Biochemist: How does an antibody grip a patch where hydrophobic side chains lie among charged and polar ones? The target is a bacterial HicA-family addiction module toxin.

Target sequence: MSPRLRRLSGREVVRALGSFGFVVISIRGSHARMRRVLPEGSEQNLTIPLHRELDVGTLAAIYRQASQFVPPEQLKPIFYHR

Starting antibody Fv: VH: QVQLQESGPGLVKPSETLSLTCTVSGFIVRDHSWHWVRQAPGKGLEWLGVIDPLGSTWYNTPFTSRLTISVDTSKNQFSLKLSSVTAADTAVYYCARMFSTYLDHWGQGTLVTVSS VL: EIVLTQSPDFQSVTPKEKVTITCRASQSVKIYLHWYQQKPDQSPKLLIKHAKTLQSGIPSRFSGSGSGTDFTLTINSLEAEDAATYYCQQSYSASLTFGQGTKLEIK

A model of the two together, with the target as the first chain:
């Protein structure tokens, strides 16, 4: 049985990613651009839709993109039901 | 100014529930992930668990049946309950904030002794 | 579980010496390895994050290196105030683990 994605709003995703050091640098339309700068100076960027409830496909895409920058095992408790 | 402070009973009887609170100032508790870490006398650090900004918890495997971590946003606090304690649970208990994936702020620690 | 093994467990050191502490992970943790200092009767204090990056306010005599499974904390020119226990900690897993600790004492 595959893990089930939680039902999350865009703002909840932004708050969760904030705990990993991502900061909203701009909002354009209904999307927040988030950036994290690593100590060695490299930049990591994510774009998060600000809808009140993100559909499953969108959440899965955000999880995959964030997993490039944050260990997937750190993201799983946030994005998925146990 | 950032401060994390643990509080709660320093003595707990075997089989009862250990209950601690971490009071947070300088951060909004809802915006961060919060950890509990303990240290038995003369021993190393042992991670207990975390609560994230969305209220989701993740516990160290030995504690999954006994541990509850929760948040009270109105008081800007988070807490620990550990049920069915034994002498092996005697330790200094620390609360800590995680930023990114490291623990950058720690409370002062509080000793909890489990004894009859 | 990701096991972190530190070496040595204990070392008696002379001021101004260079000190090296190692941490080996049972599997790759990439860069998600952090170092903490704990002085007697105090809380742990973050020294180094992401294997190599000094935390703000930490003296430059401390440095970190490594990635994957093998990591090193170095104290160049030890000072008496550096007598403490040092822990590595991984955050590659959601289940955090610490090394067993390395105690440094001044001769």
């Amino acid at each position: 049985m595959s893990p089930r994605l939680r039902r999350l709003s865009g703002r909840e995703v932004v708050r969760a990613l904030g705990s990993f050091g991502f900061v909203v640098i701009s909002i354009r339309g209904s999307h927040a651009r988030m950036r994290r700068v690593l100590p060695e100076g490299s930049e990591q960027n994510l774009t998060i839709p600000l809808h009140r409830e993100l559909d499953v496909g969108t959440l899965a895409a955000i999880y995959r993109q964030a997993s490039q920058f944050v260990p997937p095992e750190q993201l799983k408790p946030i994005f998925y039901h146990r | 100014q950032v401060q994390l402070q643990e509080s709660g009973p320093g003595l707990v009887k075997p089989s009862e529930t250990l209950s601690l609170t971490c009071t947070v100032s300088g951060f909004i508790v809802r915006d961060h992930s919060w950890h509990w870490v303990r240290q038995a006398p003369g021993k190393g650090l042992e991670w207990l668990g975390v609560i994230d900004p969305l209220g989701s918890t993740w516990y160290n495997t030995p504690f999954t049946s006994r541990l509850t971590i929760s948040v009270d946003t109105s008081k800007n606090q988070f807490s620990l309950k550990l049920s069915s304690v034994t002498a092996a649970d005697t330790a200094v208990y620390y609360c800590a904030r995680m930023f990114s994936t490291y623990l950058d702020h720690w409370g002062q620690g509080t000793l909890v002794t489990v004894s009859s | 579980e990701i096991v972190l093994t530190q070496s040595p467990d204990f070392q008696s050191v002379t001021p101004k010496e260079k000190v090296t502490i190692t941490c080996r992970a049972s599997q790759s943790v990439k860069i998600y390895l952090h170092w903490y200092q704990q002085k007697p009767d105090q809380s742990p204090k973050l020294l180094i994050k992401h294997a190599k990056t000094l935390q703000s306010g930490i003296p430059s005599r401390f440095s970190g290196s490594g990635s994957g499974t093998d990591f090193t904390l170095t104290i160049n020119s030890l000072e008496a105030e550096d007598a403490a226990t040092y822990y590595c900690q991984q955050s590659y897993s959601a289940s955090l683990t610490f090394g067993q600790g390395t105690k440094l004492e001044i001769k």

Structural biologist: It has to cover the greasy parts without stranding polar groups. The structures and binding effects here are a model's plausible guesses, not measurements. Numbering is sequential along each chain.

Biochemist: What do heavy-chain p.Pro53Ala and p.Ser100Asp do with light-chain p.His50Gln?

Structural biologist: Computed binding stays about level. Asp100 in CDR-H3 gains a salt bridge to target Arg36, but Ala53 gives up proline's packing against target Arg15 and Ser19, and Gln50 finds no steady partner. Gains and losses may cancel.

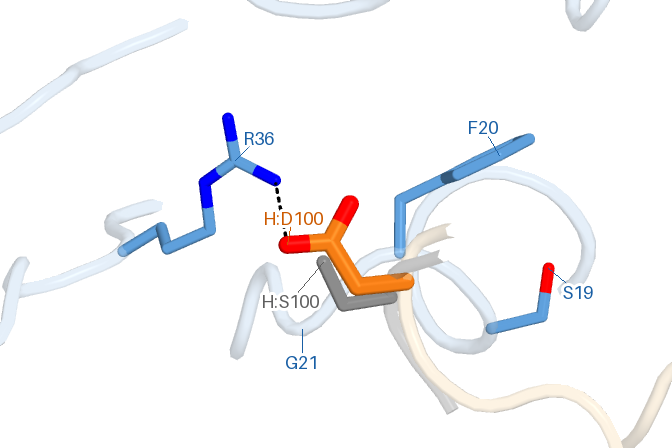
Heavy-chain p.Ser100Asp, with the old side chain gray, the new one orange, and target residues including Ser19 and Arg36 blue. Only one of the repeated predictions is pictured each time, with dashes for its possible hydrogen bonds; a bond that most other predictions lack is treated as absent in the text.

Biochemist: And light-chain p.Tyr92Arg, in CDR-L3?

Structural biologist: The predicted effect is neutral. Tyrosine rests on target Pro71, while arginine only grazes Pro71 and Glu73, so this ring seems dispensable.

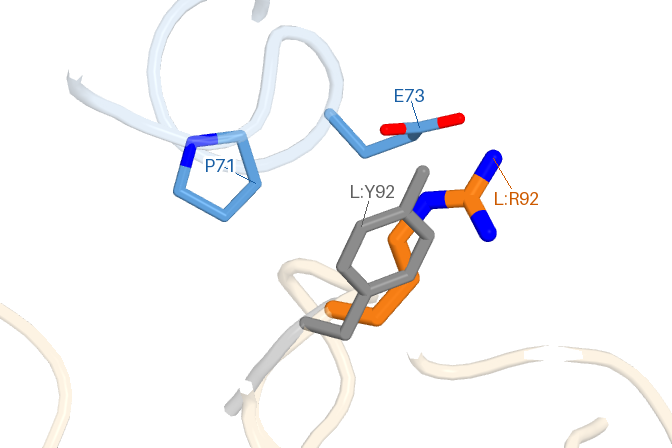
Light-chain p.Tyr92Arg beside target Pro71 and Glu73.

Biochemist: What about heavy-chain p.Pro53Met, in CDR-H2?

Structural biologist: Computed binding goes down. Methionine contacts target Arg15 and Ala16 and adds a backbone hydrogen bond, but heavy-chain Arg30, Asp52 and Leu54 all lose packing. Proline may hold the loop in a shape that suits them.

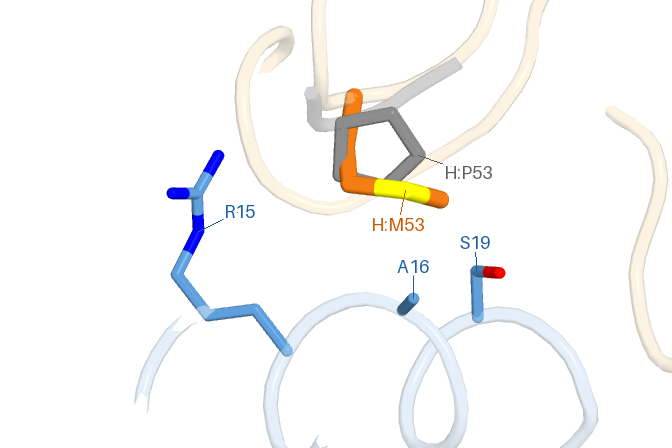
Heavy-chain p.Pro53Met with target Arg15, Ala16 and Ser19.

Biochemist: Suppose heavy-chain p.Phe99His joins light-chain p.Tyr32Trp and p.Leu96His.

Structural biologist: That mutant has a negative predicted effect. Trp32 spreads over target Phe69, Val70 and Pro71, losing tyrosine's hydrogen bond, and His96 bonds to target Gln74. His99 largely loses phenylalanine's contact with target Gly21. No single edit can be blamed.

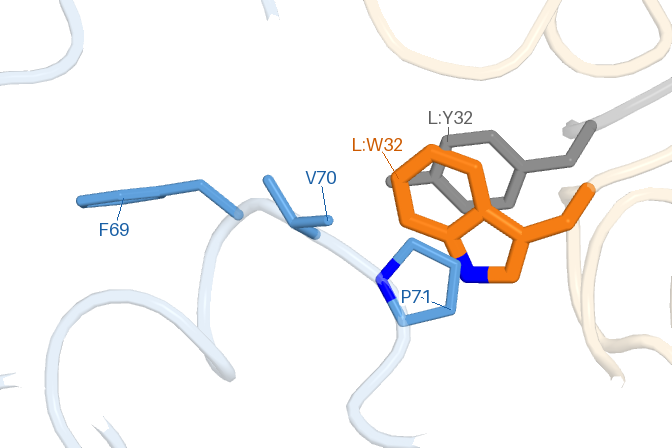
Light-chain p.Tyr32Trp with target Phe69, Val70 and Pro71.

Biochemist: How does light-chain p.Ser91Ile fare?

Structural biologist: Computed binding drops sharply. This CDR-L3 residue keeps its backbone hydrogen bond to target Gln74 and now presses against it, while heavy-chain Thr101 loses target Phe20 and Gln74. The branched side chain probably crowds the site.

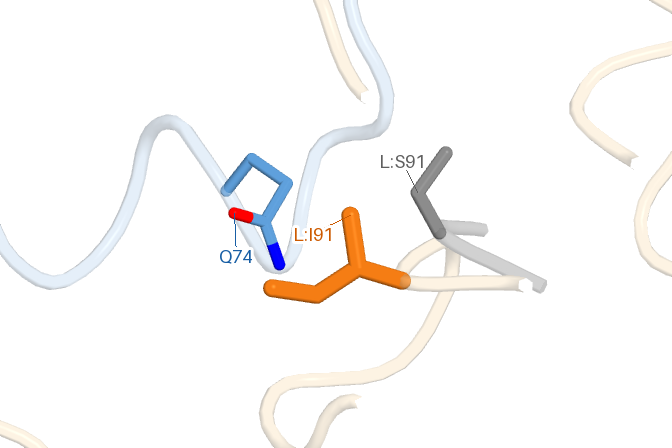
Light-chain p.Ser91Ile next to target Gln74.

Biochemist: And light-chain p.Ala94Pro, in the same loop?

Structural biologist: The predicted effect is strongly negative. Proline sits more snugly against target Glu73 and Pro77, though heavy-chain Asp52 loses target Ile78. The contacts don't explain so large a fall; backbone strain is one possibility.

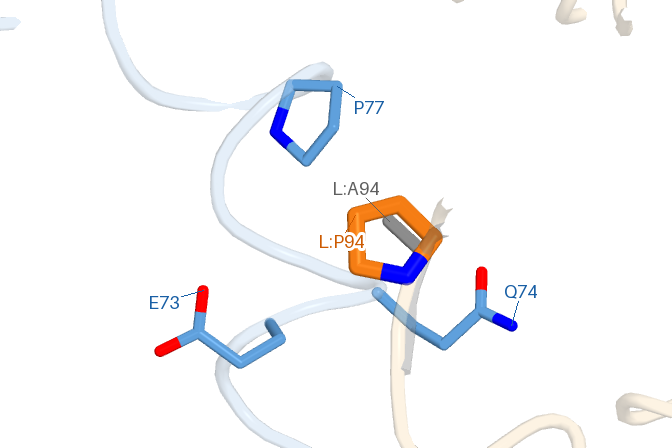
Light-chain p.Ala94Pro with target Glu73, Gln74 and Pro77.

Biochemist: What of heavy-chain p.Arg30Tyr, p.Leu54Glu and p.Ser56Asp together?

Structural biologist: Computed binding goes far down, leaving the starting design as the running best. No reliable pose emerges. Previously Leu54 lay against target Glu12 and Ala16, and Ser56 hydrogen-bonded to target Arg82 and the Pro77 backbone. Carboxylates near Glu12 and a backbone carbonyl could be repelled.

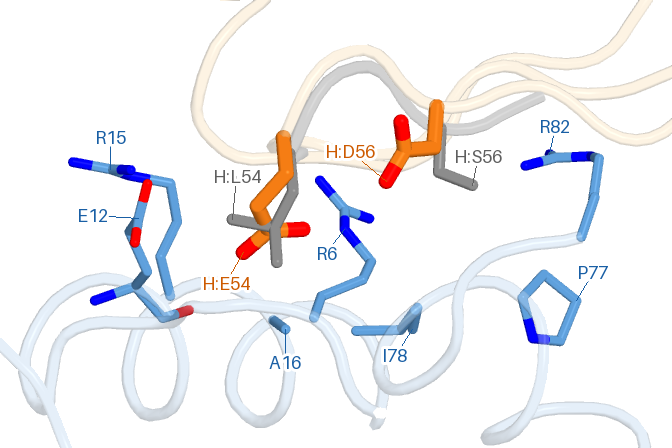
Heavy-chain p.Leu54Glu and p.Ser56Asp laid onto the earlier pose, near target Glu12, Pro77 and Arg82.

Biochemist: What about heavy-chain p.Ser100Val with light-chain p.Tyr32Trp and p.Thr53Pro?

Structural biologist: Computed binding goes up greatly, and this mutant becomes the running best. Val100 keeps the backbone-to-backbone hydrogen bond with target Ser19 and adds packing against Phe20. Trp32 in CDR-L1 trades a hydrogen bond to the target's Phe69 backbone for contact with Val70 as well as Pro71. Pro53 in CDR-L2 meets target Pro39, as threonine did. Burying more nonpolar surface is the likely reason, though the edits share the credit.

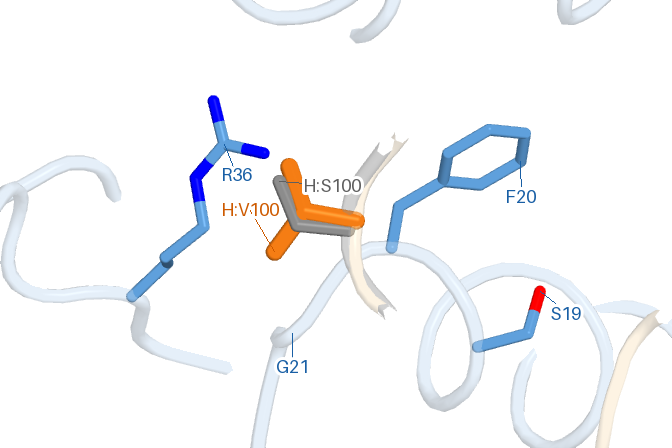
Heavy-chain p.Ser100Val with target Ser19 and Phe20.

Biochemist: On that background, how about heavy-chain p.Asp31Arg and p.Pro53Asp with light-chain p.Ser93Gly?

Structural biologist: The predicted effect is heavily negative, and the complex cannot be placed with confidence. Arg31 might repel target Arg15, Asp53 puts charge where proline lay against target Ser19, and glycine could loosen a backbone that bonded to target Gln74.

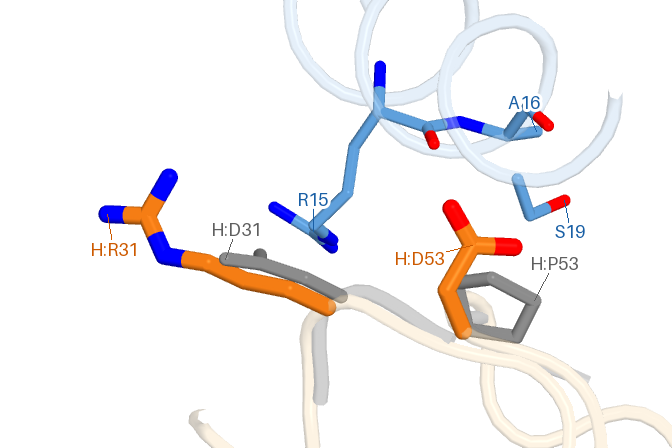
Heavy-chain p.Pro53Asp and p.Asp31Arg laid onto the earlier pose, near target Arg15 and Ser19.

Biochemist: And the light-chain framework edit p.Lys49Glu?

Structural biologist: Down goes computed binding. Glutamate contacts target Pro39 more closely than lysine does, while heavy-chain Leu54 loses target Leu8. The contacts offer no clear cause.

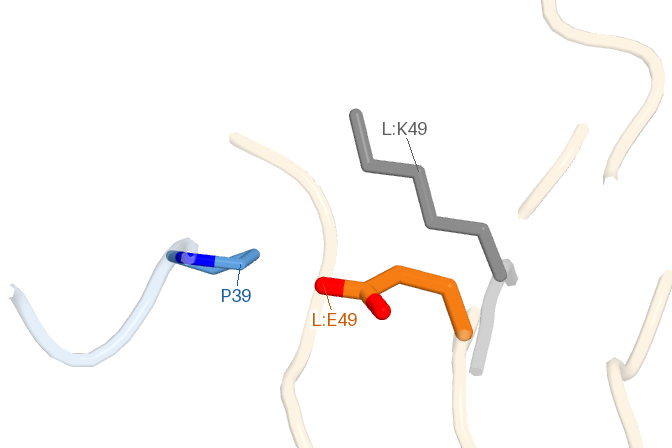
Light-chain p.Lys49Glu beside target Pro39.

Biochemist: What does heavy-chain p.Tyr59Asp do?

Structural biologist: Computed binding hardly moves. Tyrosine only brushes target Arg82, and aspartate has no lasting contact, which suggests a peripheral position.

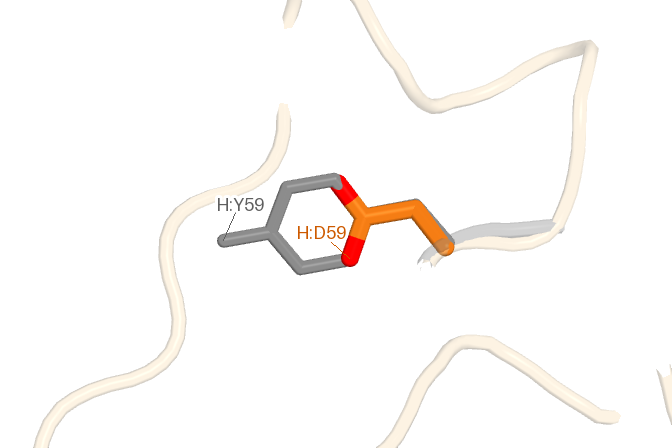
Heavy-chain p.Tyr59Asp, with no target residue near enough to draw.

Biochemist: What if heavy-chain p.Arg30Gly accompanies the light-chain reversions p.Trp32Tyr and p.Pro53Thr?

Structural biologist: A large negative effect is predicted. Gly30 loses most contact with target Arg15, Tyr32 covers target Pro71 but not Val70, and Thr53 still meets target Pro39. Heavy-chain Val100 remains, so it apparently cannot sustain the gain against these combined changes.

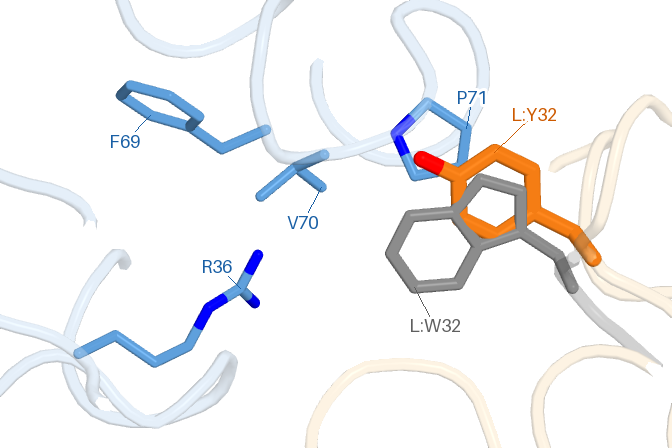
Light-chain p.Trp32Tyr with target Phe69, Val70 and Pro71.

Biochemist: And heavy-chain p.Pro53Val with light-chain p.Trp32Tyr and p.Tyr92Ser?

Structural biologist: Computed binding falls steeply. Tyr32 regains its hydrogen bond to target Phe69 but loses Val70. Val53 shifts from target Ser19 to Arg15 and Ala16, while light-chain position 92 stays marginal. Both mutants that remove the tryptophan suffer, which hints at its value without isolating it.

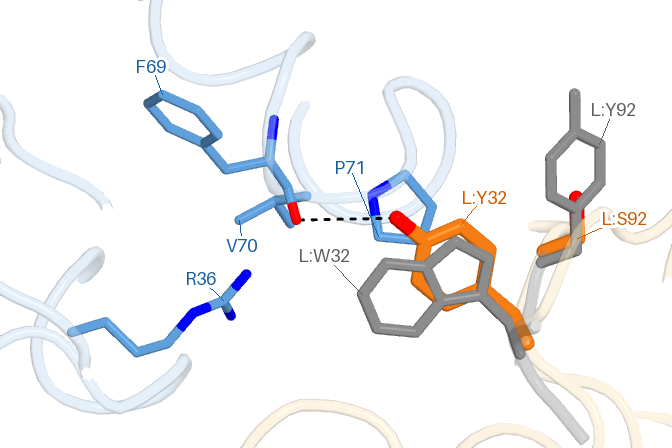
Light-chain p.Trp32Tyr and p.Tyr92Ser near target Val70 and Pro71.

Biochemist: How about heavy-chain p.Ser56Met, in CDR-H2?

Structural biologist: The predicted effect is negative. Methionine reaches target Arg6 but sacrifices serine's hydrogen bond to the target's Pro77 backbone. A small hydroxyl donor seems to suit this spot better.

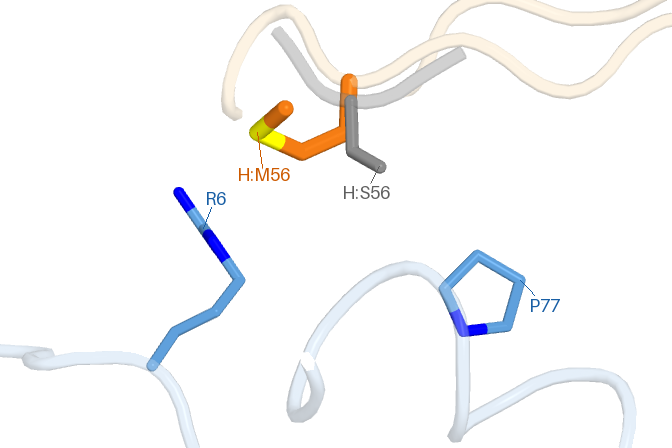
Heavy-chain p.Ser56Met with target Arg6 and Pro77.

Biochemist: And heavy-chain p.Ser33His, in CDR-H1?

Structural biologist: It lowers computed binding. Serine only skims target Ser19, whereas histidine hydrogen-bonds to it and contacts Phe20. However, heavy-chain Leu54 loses target Ala16, so the added bulk may disturb the neighbouring loop.

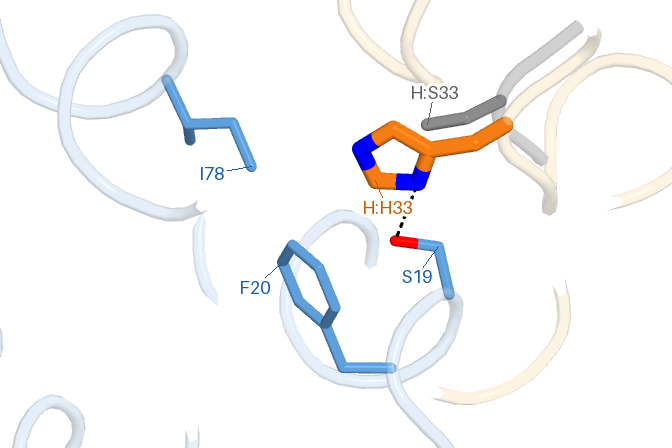
Heavy-chain p.Ser33His with target Ser19 and Phe20.

Biochemist: What happens with heavy-chain p.Asp52Tyr, in CDR-H2?

Structural biologist: The predicted effect is positive, making this the running best. Aspartate contacts only target Ile78; tyrosine covers Pro77 and Ile78 and hydrogen-bonds to Gln74. A ring probably suits that nonpolar surface better than a charge, and its hydroxyl finds a partner.

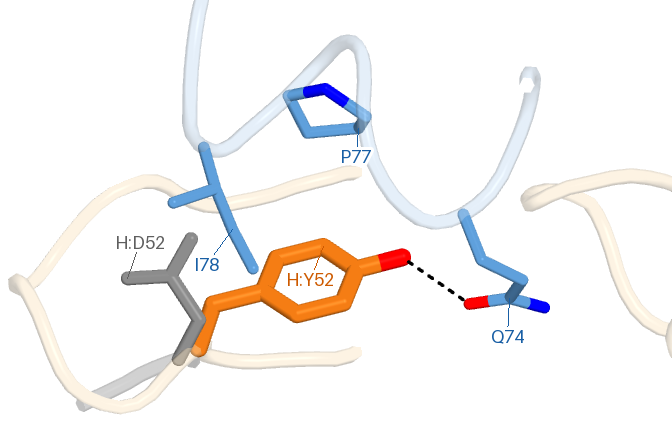
Heavy-chain p.Asp52Tyr with target Gln74, Pro77 and Ile78.

Biochemist: And heavy-chain p.Arg30Lys, in CDR-H1?

Structural biologist: Computed binding is essentially unchanged, so arginine stays. Either residue puts a positive charge near target Arg15, presumably preserving any repulsion.

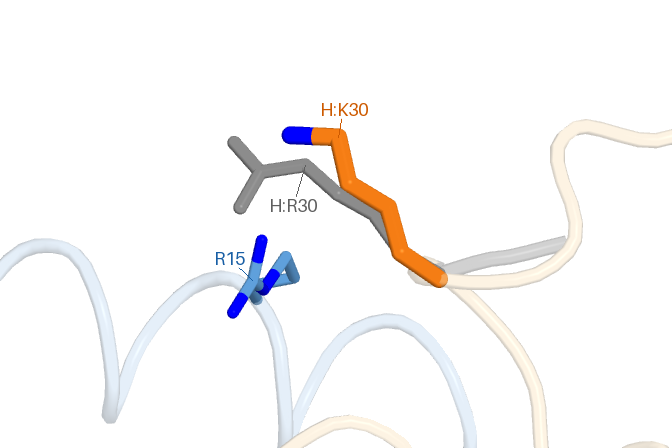
Heavy-chain p.Arg30Lys beside target Arg15.

Biochemist: Which design comes out best overall?

Structural biologist: The one carrying heavy-chain p.Asp52Tyr and p.Ser100Val with light-chain p.Tyr32Trp and p.Thr53Pro. Its computed binding is far above the start's, and its interface is confidently predicted.

Its sequence: VH: QVQLQESGPGLVKPSETLSLTCTVSGFIVRDHSWHWVRQAPGKGLEWLGVIYPLGSTWYNTPFTSRLTISVDTSKNQFSLKLSSVTAADTAVYYCARMFVTYLDHWGQGTLVTVSS VL: EIVLTQSPDFQSVTPKEKVTITCRASQSVKIWLHWYQQKPDQSPKLLIKHAKPLQSGIPSRFSGSGSGTDFTLTINSLEAEDAATYYCQQSYSASLTFGQGTKLEIK

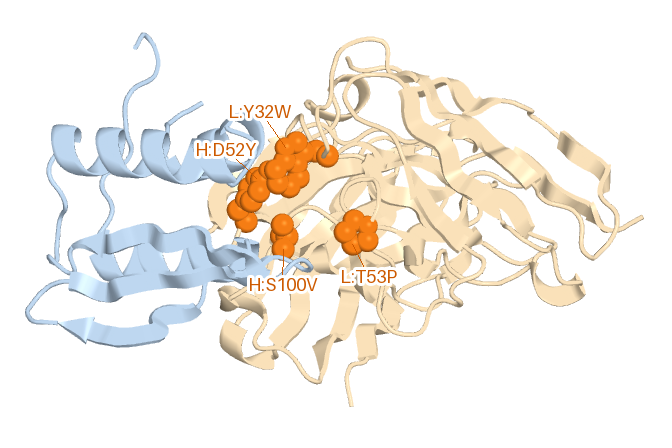
The whole final complex, target pale blue and binder pale orange, with side chains that differ from the start as orange spheres.

Biochemist: So what does this target want from a binder?

Structural biologist: The predictions favor nonpolar cover with the key hydrogen bonds preserved. The clearest single case is heavy-chain Tyr52, whose ring covers target Pro77 and Ile78 while it bonds to Gln74. Supported as a group are heavy-chain Val100 against target Phe20, light-chain Trp32 across target Phe69 to Pro71, and light-chain Pro53 on target Pro39.

They also favor keeping heavy-chain Pro53, the small heavy-chain Ser33 and Ser56, and light-chain Ser91, Ala94 and Lys49, along with the backbone bonds to target Ser19 and Gln74. They argue against bulk at those serines, proline at light-chain position 94 and, less certainly, new acidic residues at heavy-chain positions 53, 54 and 56. An added contact is a poor guide by itself, especially when neighbours lose theirs.